Student: A tryptophan stands out on one helix of this site, among leucines and alanines. It belongs to the target, a STAS/SEC14 domain-containing protein from a Cellvibrionales bacterium, with this sequence: MLSDAEYSKIIVKPTALLKGKACFAQIHDVTMIISDIPKWNDALVLQYLGEVSKVGHGVSVPANVAIFFGDVFDAGQRKLATEWTTAQGFEPAKRITMISDSLLIRGALTAYSWLTKTEAKAFAMKDHMAMCEWITRNRIAKAPDVHEALGISFHLLGKKLA

The starting design is a 90-residue minibinder: SEVEELLDKFDLEDFDEDDVEILREVVKQPRDVRRDNPGASPAEQNKAFLKKAEEISEKSKDSDKAEIGDKLVKIVFKLFLANVFFVKIN

The two are predicted to dock like this:
């Protein structure tokens, strides 16, 4: 983790990755990743990691926003991603959030939050502003800036924020 | 049991039976991982939680629970990614 002064210097504007199938942004101490790939493959995982490394700062963040619209990862992609993240040795986020209309995913994140030191909360799509307020609580990033990045990210992916 | 007490915090009638079983494992596995690895870091616990879900999925492939096992590991992997995925490679 960096200091607050160091995070204050970091802005990565929403950037389309994988020909508009994924989007990455970082607003100070909040990272945002959004994707819509119904069937990932190993080449896409490697390409994603390469593209993220060109736009990202290579730092662990205290707060993550993760949105997976319909992404499916098979055992090979799960293994590849797990091995890569283990090799990086970065610190887990202190706070995570997801937007999902799946009651099961929101329930799973709630259960996860009871059993770890990570603050975790999921929001339905209609509650996207509340998500931005929640993830930025006591953070350098501010809710309006995160919400603007979310809107731009959805636009780059051809999605509506509504 | 402690698992059942935690499950009672959900309004379980909002979930179908297969989803309740998934929630039960999501509640149970982090507790079991922590118990079995008392000195593990948060990163080690997240990896062990995912490994346990992968084991359940693999063991369930030849049973009537194969779809539940597959759904479980897919959800747990997304939770793992939400924690750790977004770091520069270099």

Tutor: That is the target's Trp114. All structures and binding effects here come from prediction, not laboratory tests. Each design adds swaps to the parent sequence, meaning the best binder so far.

Student: Were the binder to carry p.Phe15Ile and p.Lys74Thr, how would it fare?

Tutor: Likely far worse than the parent sequence. Phe15, in a binder loop, rests on target Leu103, whereas isoleucine only brushes Leu104. On helix 4, Lys74 grazes target Val72, Phe73 and Arg78, and threonine reaches just Val72. Either swap could be responsible.

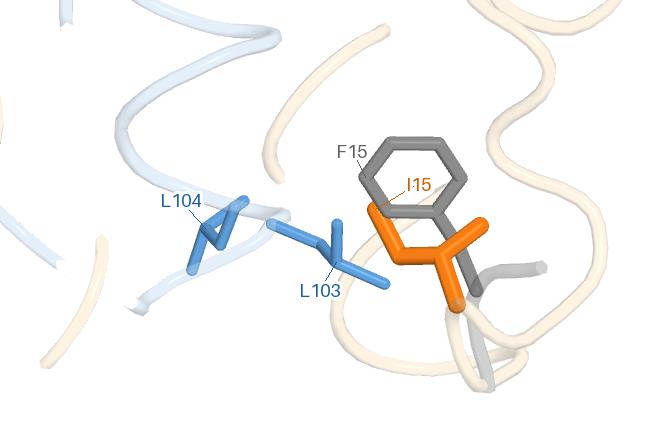
The p.Phe15Ile swap beside target Leu103 and Leu104, with the old side chain gray, the new one orange and target residues blue. In every panel, a dashed line is a polar contact in that particular model; the text counts only contacts that most of the models share.

Student: What does p.Phe15Ala alone do to affinity?

Tutor: It is predicted to lower it sharply. Alanine hardly reaches target Leu103, and binder Lys9 and Phe10 lose their hold on Trp114. The ring may both cover a hydrophobic patch and steady the neighbouring stretch of binder.

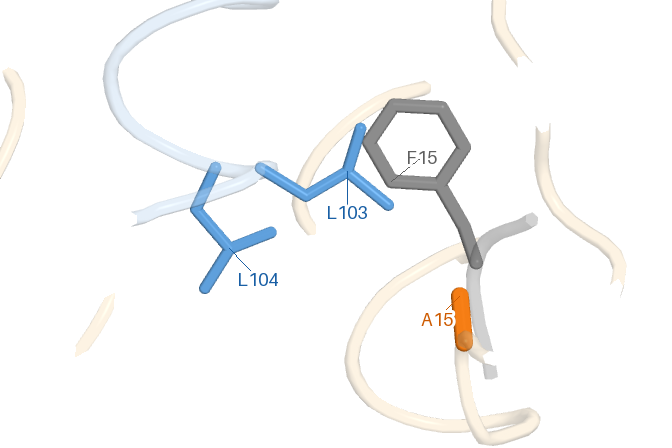
The p.Phe15Ala swap near target Leu103 and Leu104.

Student: Is p.Phe15Leu with p.Lys88Glu a downgrade?

Tutor: Yes, a predicted downgrade. Leucine keeps the contact with target Leu103, though it may not fully replace a ring. In the binder's tail, Lys88 lies against target Gly58, while glutamate only skims Gly58 and Gln88. This design cannot separate the two effects.

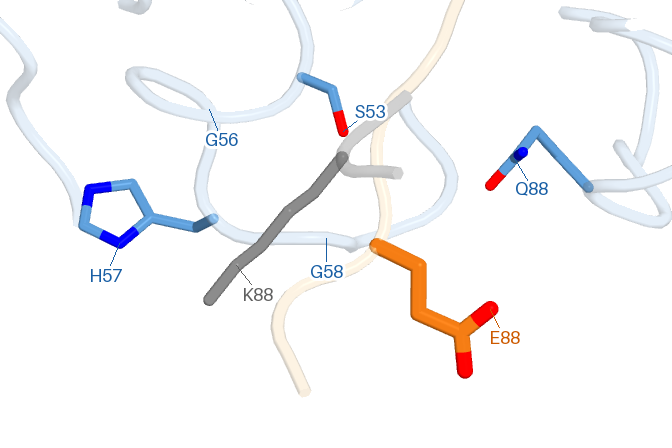
The p.Lys88Glu swap with target Ser53, Gly58 and Gln88.

Student: How would p.Asn83Trp with p.Ile89Leu fare?

Tutor: Likely worse. Asn83, ending helix 4, hydrogen-bonds to target Tyr112 and, backbone to backbone, to Ala93. Tryptophan leans on Pro92, Ile96 and Tyr112 but makes neither bond, so bulk may be a poor trade for polar pairing. The tail swap also gives up target Ser53 for a faint touch on Ser60.

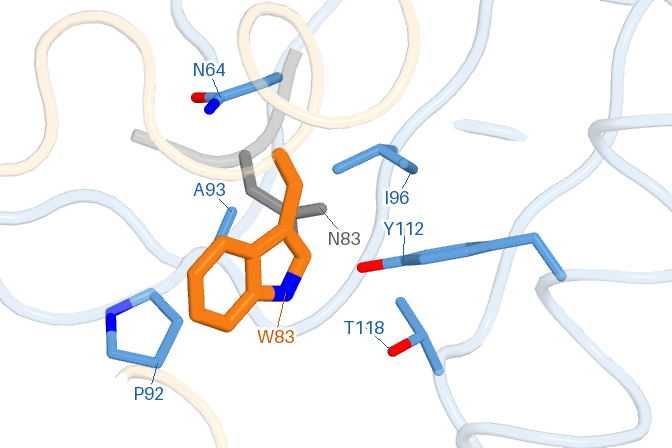
The p.Asn83Trp swap among target Pro92, Ala93, Ile96 and Tyr112.

Student: Tell me what p.Leu6Met with p.Phe10Val does to affinity.

Tutor: It lowers it, in the prediction. Methionine on helix 1 meets target Trp114 and Leu115 just as leucine does. Phe10, in the following loop, spans target Gly107, Thr110, Ala111 and Trp114, while valine holds nothing steadily. Small residues on a helix leave room for a ring, so its loss is the likelier cause.

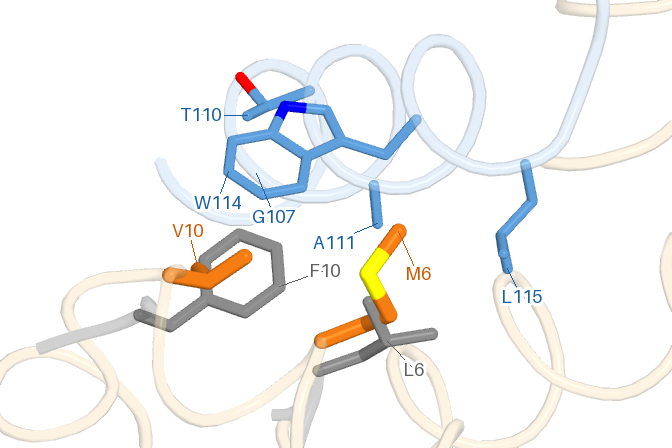
The p.Phe10Val and p.Leu6Met swaps along target Gly107, Thr110, Ala111, Trp114 and Leu115.

Student: Should p.Ile75Asp with p.Lys88Tyr count as a downgrade?

Tutor: Yes, a large one as modelled, and the binder shifts position. Ile75 on helix 4 sits against target Leu104; aspartate instead hydrogen-bonds to Ser102 and presses on Ile105. Tyrosine moves from the lysine's partner, target Gly58, to Val55, Gly56 and His57. I suspect the charge among hydrophobic side chains, but it isn't isolated.

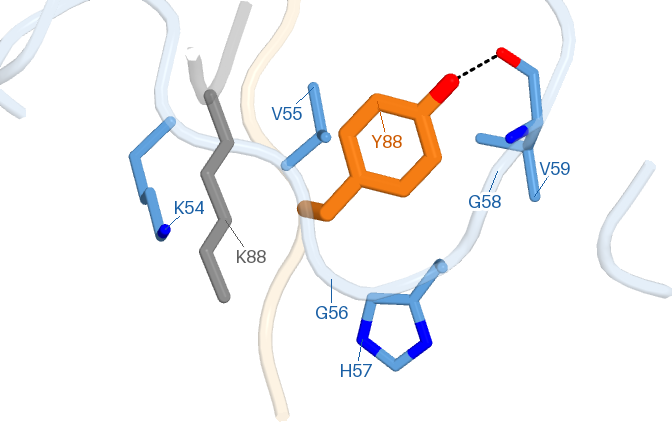
The p.Lys88Tyr swap near target Val55 to Gly58, with the old binder laid onto the new pose.

Student: How would the binder fare with p.Lys78Arg?

Tutor: Likely on par with the parent sequence, which stays. Lys78 on helix 4 lies along target Phe68 and hydrogen-bonds to the backbone of Asp71. Arginine keeps Phe68, drops that bond and adds Val72. Either long, positive side chain seems to fit.

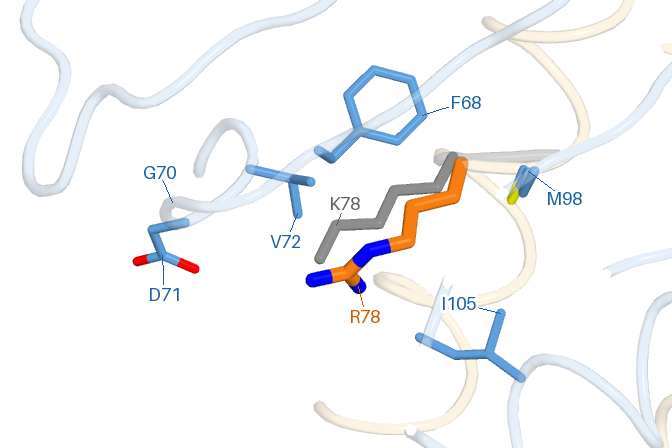
The p.Lys78Arg swap with target Phe68, Asp71 and Val72.

Student: What does p.Phe77Lys do to affinity?

Tutor: Predicted affinity falls steeply. Phe77 on helix 4 nestles among target Phe73, Arg78 and Ala81. With lysine, the binder can't be placed reliably, so there are no new contacts to read. Exchanging a ring for a positive charge beside an arginine is plausibly the trouble.

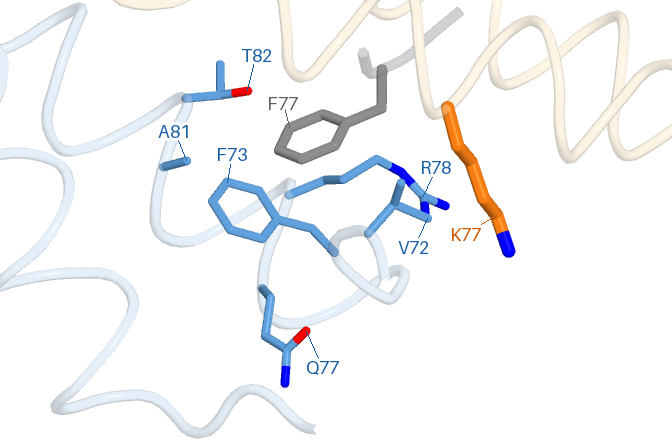
The p.Phe77Lys swap near target Phe73, Arg78 and Ala81.

Student: Is p.Phe10Tyr with p.Ala43Gln a step down?

Tutor: Yes, a predicted step down. Tyrosine keeps target Gly107 and Thr110 but loses Ala111 and Trp114, perhaps because its hydroxyl needs extra room. On helix 3, glutamine keeps alanine's contact with target Pro92 and adds a hydrogen bond to the Phe90 backbone. That addition doesn't rescue the pair.

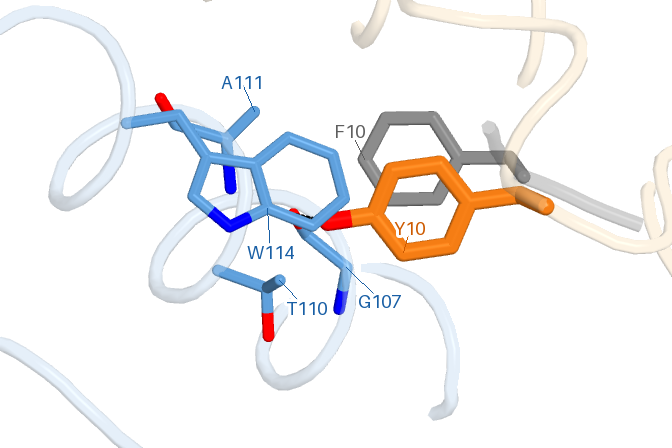
The p.Phe10Tyr swap beside target Gly107, Thr110, Ala111 and Trp114.

Student: Were the binder to carry p.Lys9Arg and p.Pro30Ala, how would it do?

Tutor: Likely better, and this becomes the parent sequence. Both positions keep their target partners, Trp114 for position 9 on helix 1 and Leu115 for position 30 on helix 2. Elsewhere, binder Ala40 gains a backbone hydrogen bond to target Lys117, Pro42 settles against Lys117, and Gln45 meets Thr116. Removing a proline may let helix 2 relax, though neither swap can be credited alone.

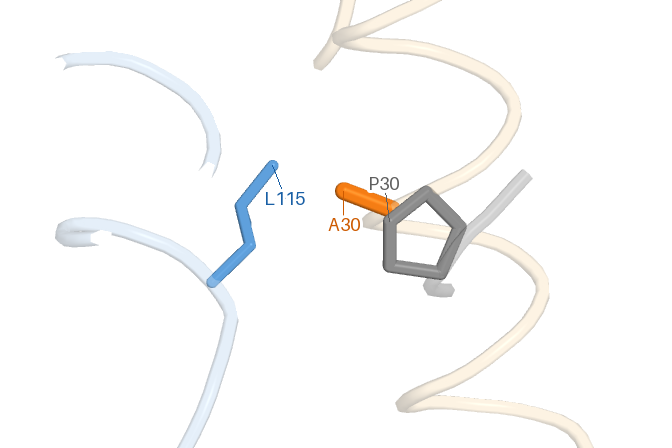
The p.Pro30Ala swap next to target Leu115.

Student: What do p.Lys47Gln and p.Ile89Tyr do to affinity?

Tutor: They leave it about unchanged in the prediction and aren't kept. On helix 3, glutamine turns lysine's slight touch on target Thr86 into a hydrogen bond. In the tail, Ile89 now lies against target Gly58 with a backbone hydrogen bond; tyrosine keeps the contact without the bond. The effects may cancel, or both be small.

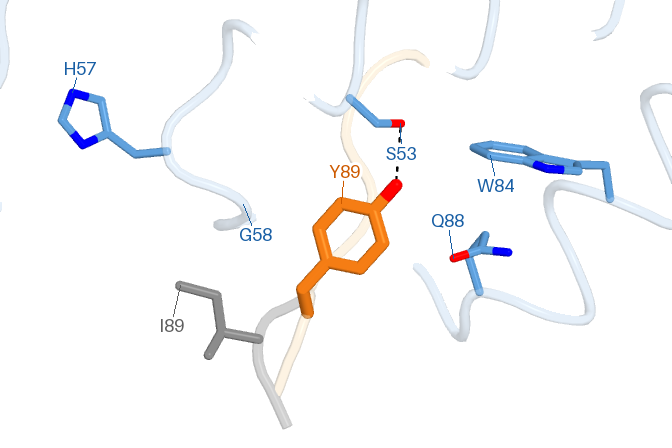
The p.Ile89Tyr swap near target Ser53, Gly58 and Gln88.

Student: Should p.Leu79Ile be considered a downgrade?

Tutor: No, a predicted upgrade, and it joins the parent sequence. Leu79 on helix 4 contacts target Leu109 and Tyr112. Isoleucine keeps both and adds Ala108, while binder Asn83 regains its hydrogen bond to Tyr112. Branching nearer the backbone seems to fill this hydrophobic spot more snugly.

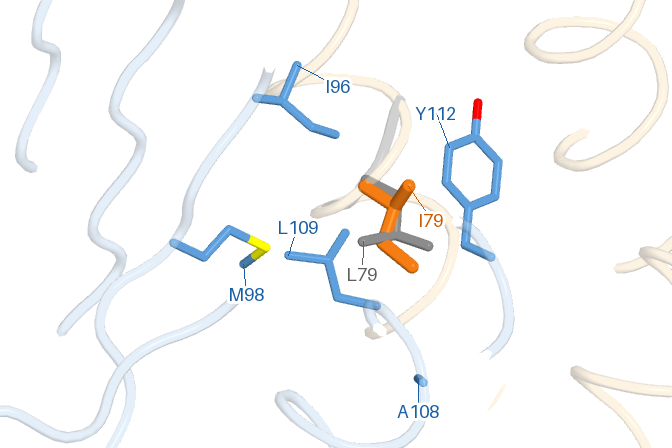
The p.Leu79Ile swap with target Ala108, Leu109 and Tyr112.

Student: How would p.Asn83Gln with p.Phe85Ser fare?

Tutor: Likely on par, so the parent sequence stands. Glutamine preserves asparagine's hydrogen bonds to target Ala93, Tyr112 and Thr118, consistent with an amide suiting this position. In the tail, Phe85 rests on target Phe24 and Ile33, whereas serine only brushes Phe90, Glu91 and Ala93. The contacts don't explain why losing that ring costs so little.

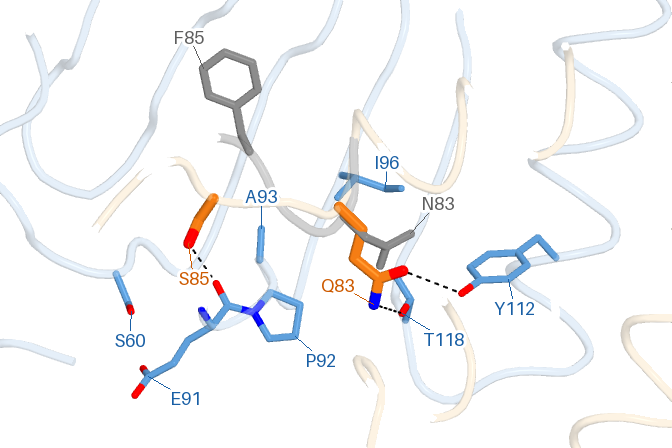
The p.Asn83Gln and p.Phe85Ser swaps near target Glu91, Ala93, Tyr112 and Thr118.

Student: Tell me what p.Phe10Leu with p.Val84Leu does to affinity.

Tutor: It is expected to lower it. Leu10 keeps target Thr110 and Trp114 but misses Gly107. Just past helix 4, Leu84 keeps valine's contacts with target Thr85 and Phe90, loses Pro92 and adds a backbone hydrogen bond to Asn64. Binder Ala40 and Pro42 also let go of Lys117. Each Phe10 replacement covers less of the target helix, but each comes with another swap.

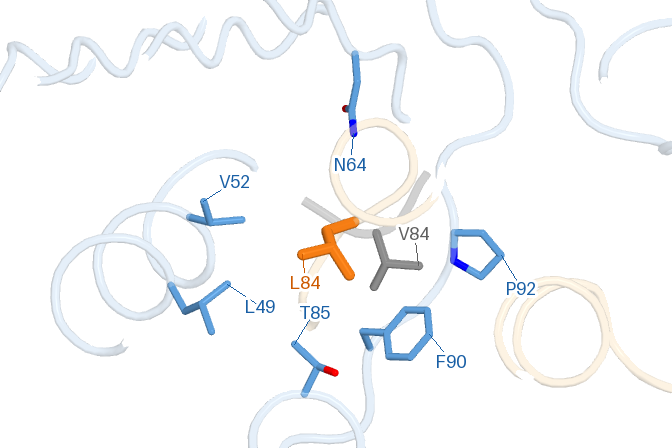
The p.Val84Leu swap among target Asn64, Thr85, Phe90 and Pro92.

Student: Is p.Lys88Glu by itself a downgrade?

Tutor: No, essentially a lateral move as computed, and it isn't kept. Lys88 now rests on target Ser53, while glutamate finds no lasting partner. That tolerance points to p.Phe15Leu as the cost in the earlier pairing, although the parent sequence has changed since.

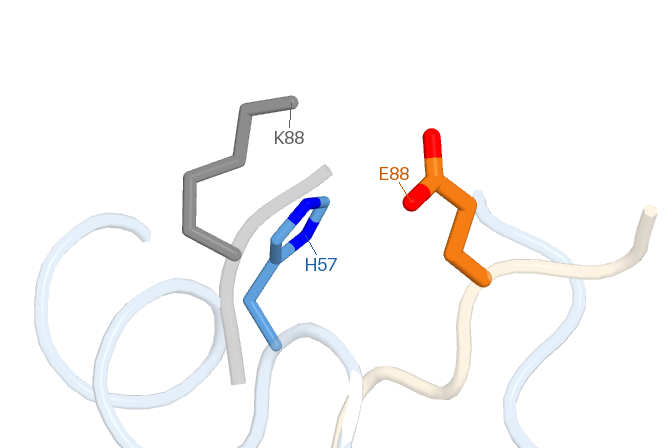
The p.Lys88Glu swap near target His57, with the old binder laid onto the new pose.

Student: How would the binder fare with p.Asp19Met and p.Phe77Gln?

Tutor: Likely far worse. Methionine on helix 2 touches target Leu104, as aspartate does. Glutamine keeps the ring's neighbours, target Val72, Phe73 and Arg78, and even hydrogen-bonds to the Phe73 backbone, but binder contacts with Thr116 and Lys117 fall away. Given the lysine result, I suspect position 77 needs a broad nonpolar face, though Met19 may contribute.

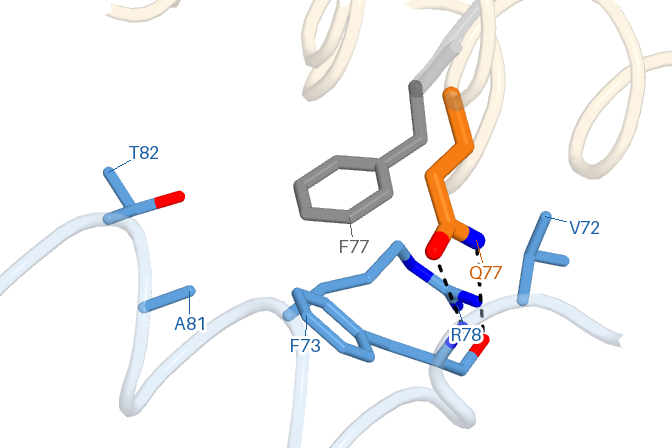
The p.Phe77Gln swap beside target Val72, Phe73 and Arg78.

Student: Which design is best overall?

Tutor: The one carrying p.Lys9Arg, p.Pro30Ala and p.Leu79Ile, which is predicted to bind far better than the start, with a confidently modelled interface. Its sequence is: SEVEELLDRFDLEDFDEDDVEILREVVKQARDVRRDNPGASPAEQNKAFLKKAEEISEKSKDSDKAEIGDKLVKIVFKIFLANVFFVKIN

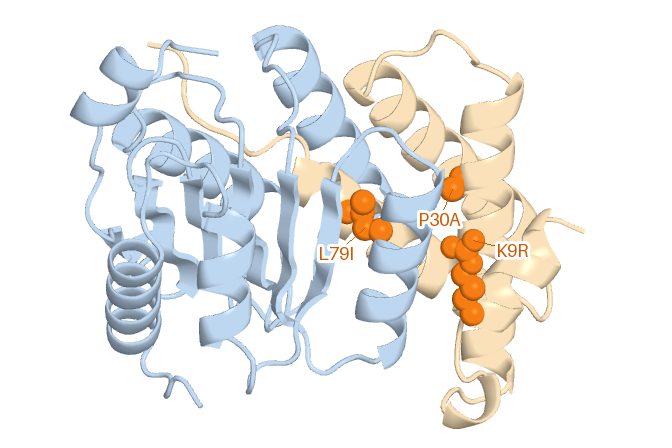
The final complex, with the target pale blue, the binder pale orange and side chains that differ from the start as orange spheres.

Student: So what does this target want from a binder?

Tutor: The predictions favor hydrophobic cover along the target stretch from Leu103 to Leu115. That means binder Phe15 on Leu103, Phe10 across Gly107, Thr110 and Trp114, Ile75 against Leu104 and Ile105, and Ile79 against Ala108, Leu109 and Tyr112. They also favor a ring at binder position 77, beside target Phe73 and Arg78, and an amide at 83 that can hydrogen-bond to Tyr112. Arg9 and Ala30 are favored as a pair. Position 78 accepts lysine or arginine, and tail positions 85, 88 and 89 look more forgiving.

The predictions argue most directly against shrinking Phe15 or putting lysine at 77. On evidence from paired swaps, they also discourage replacing Phe10, or placing aspartate at 75, glutamine at 77 or tryptophan at 83. A new hydrogen bond does not appear to make up for lost hydrophobic fit.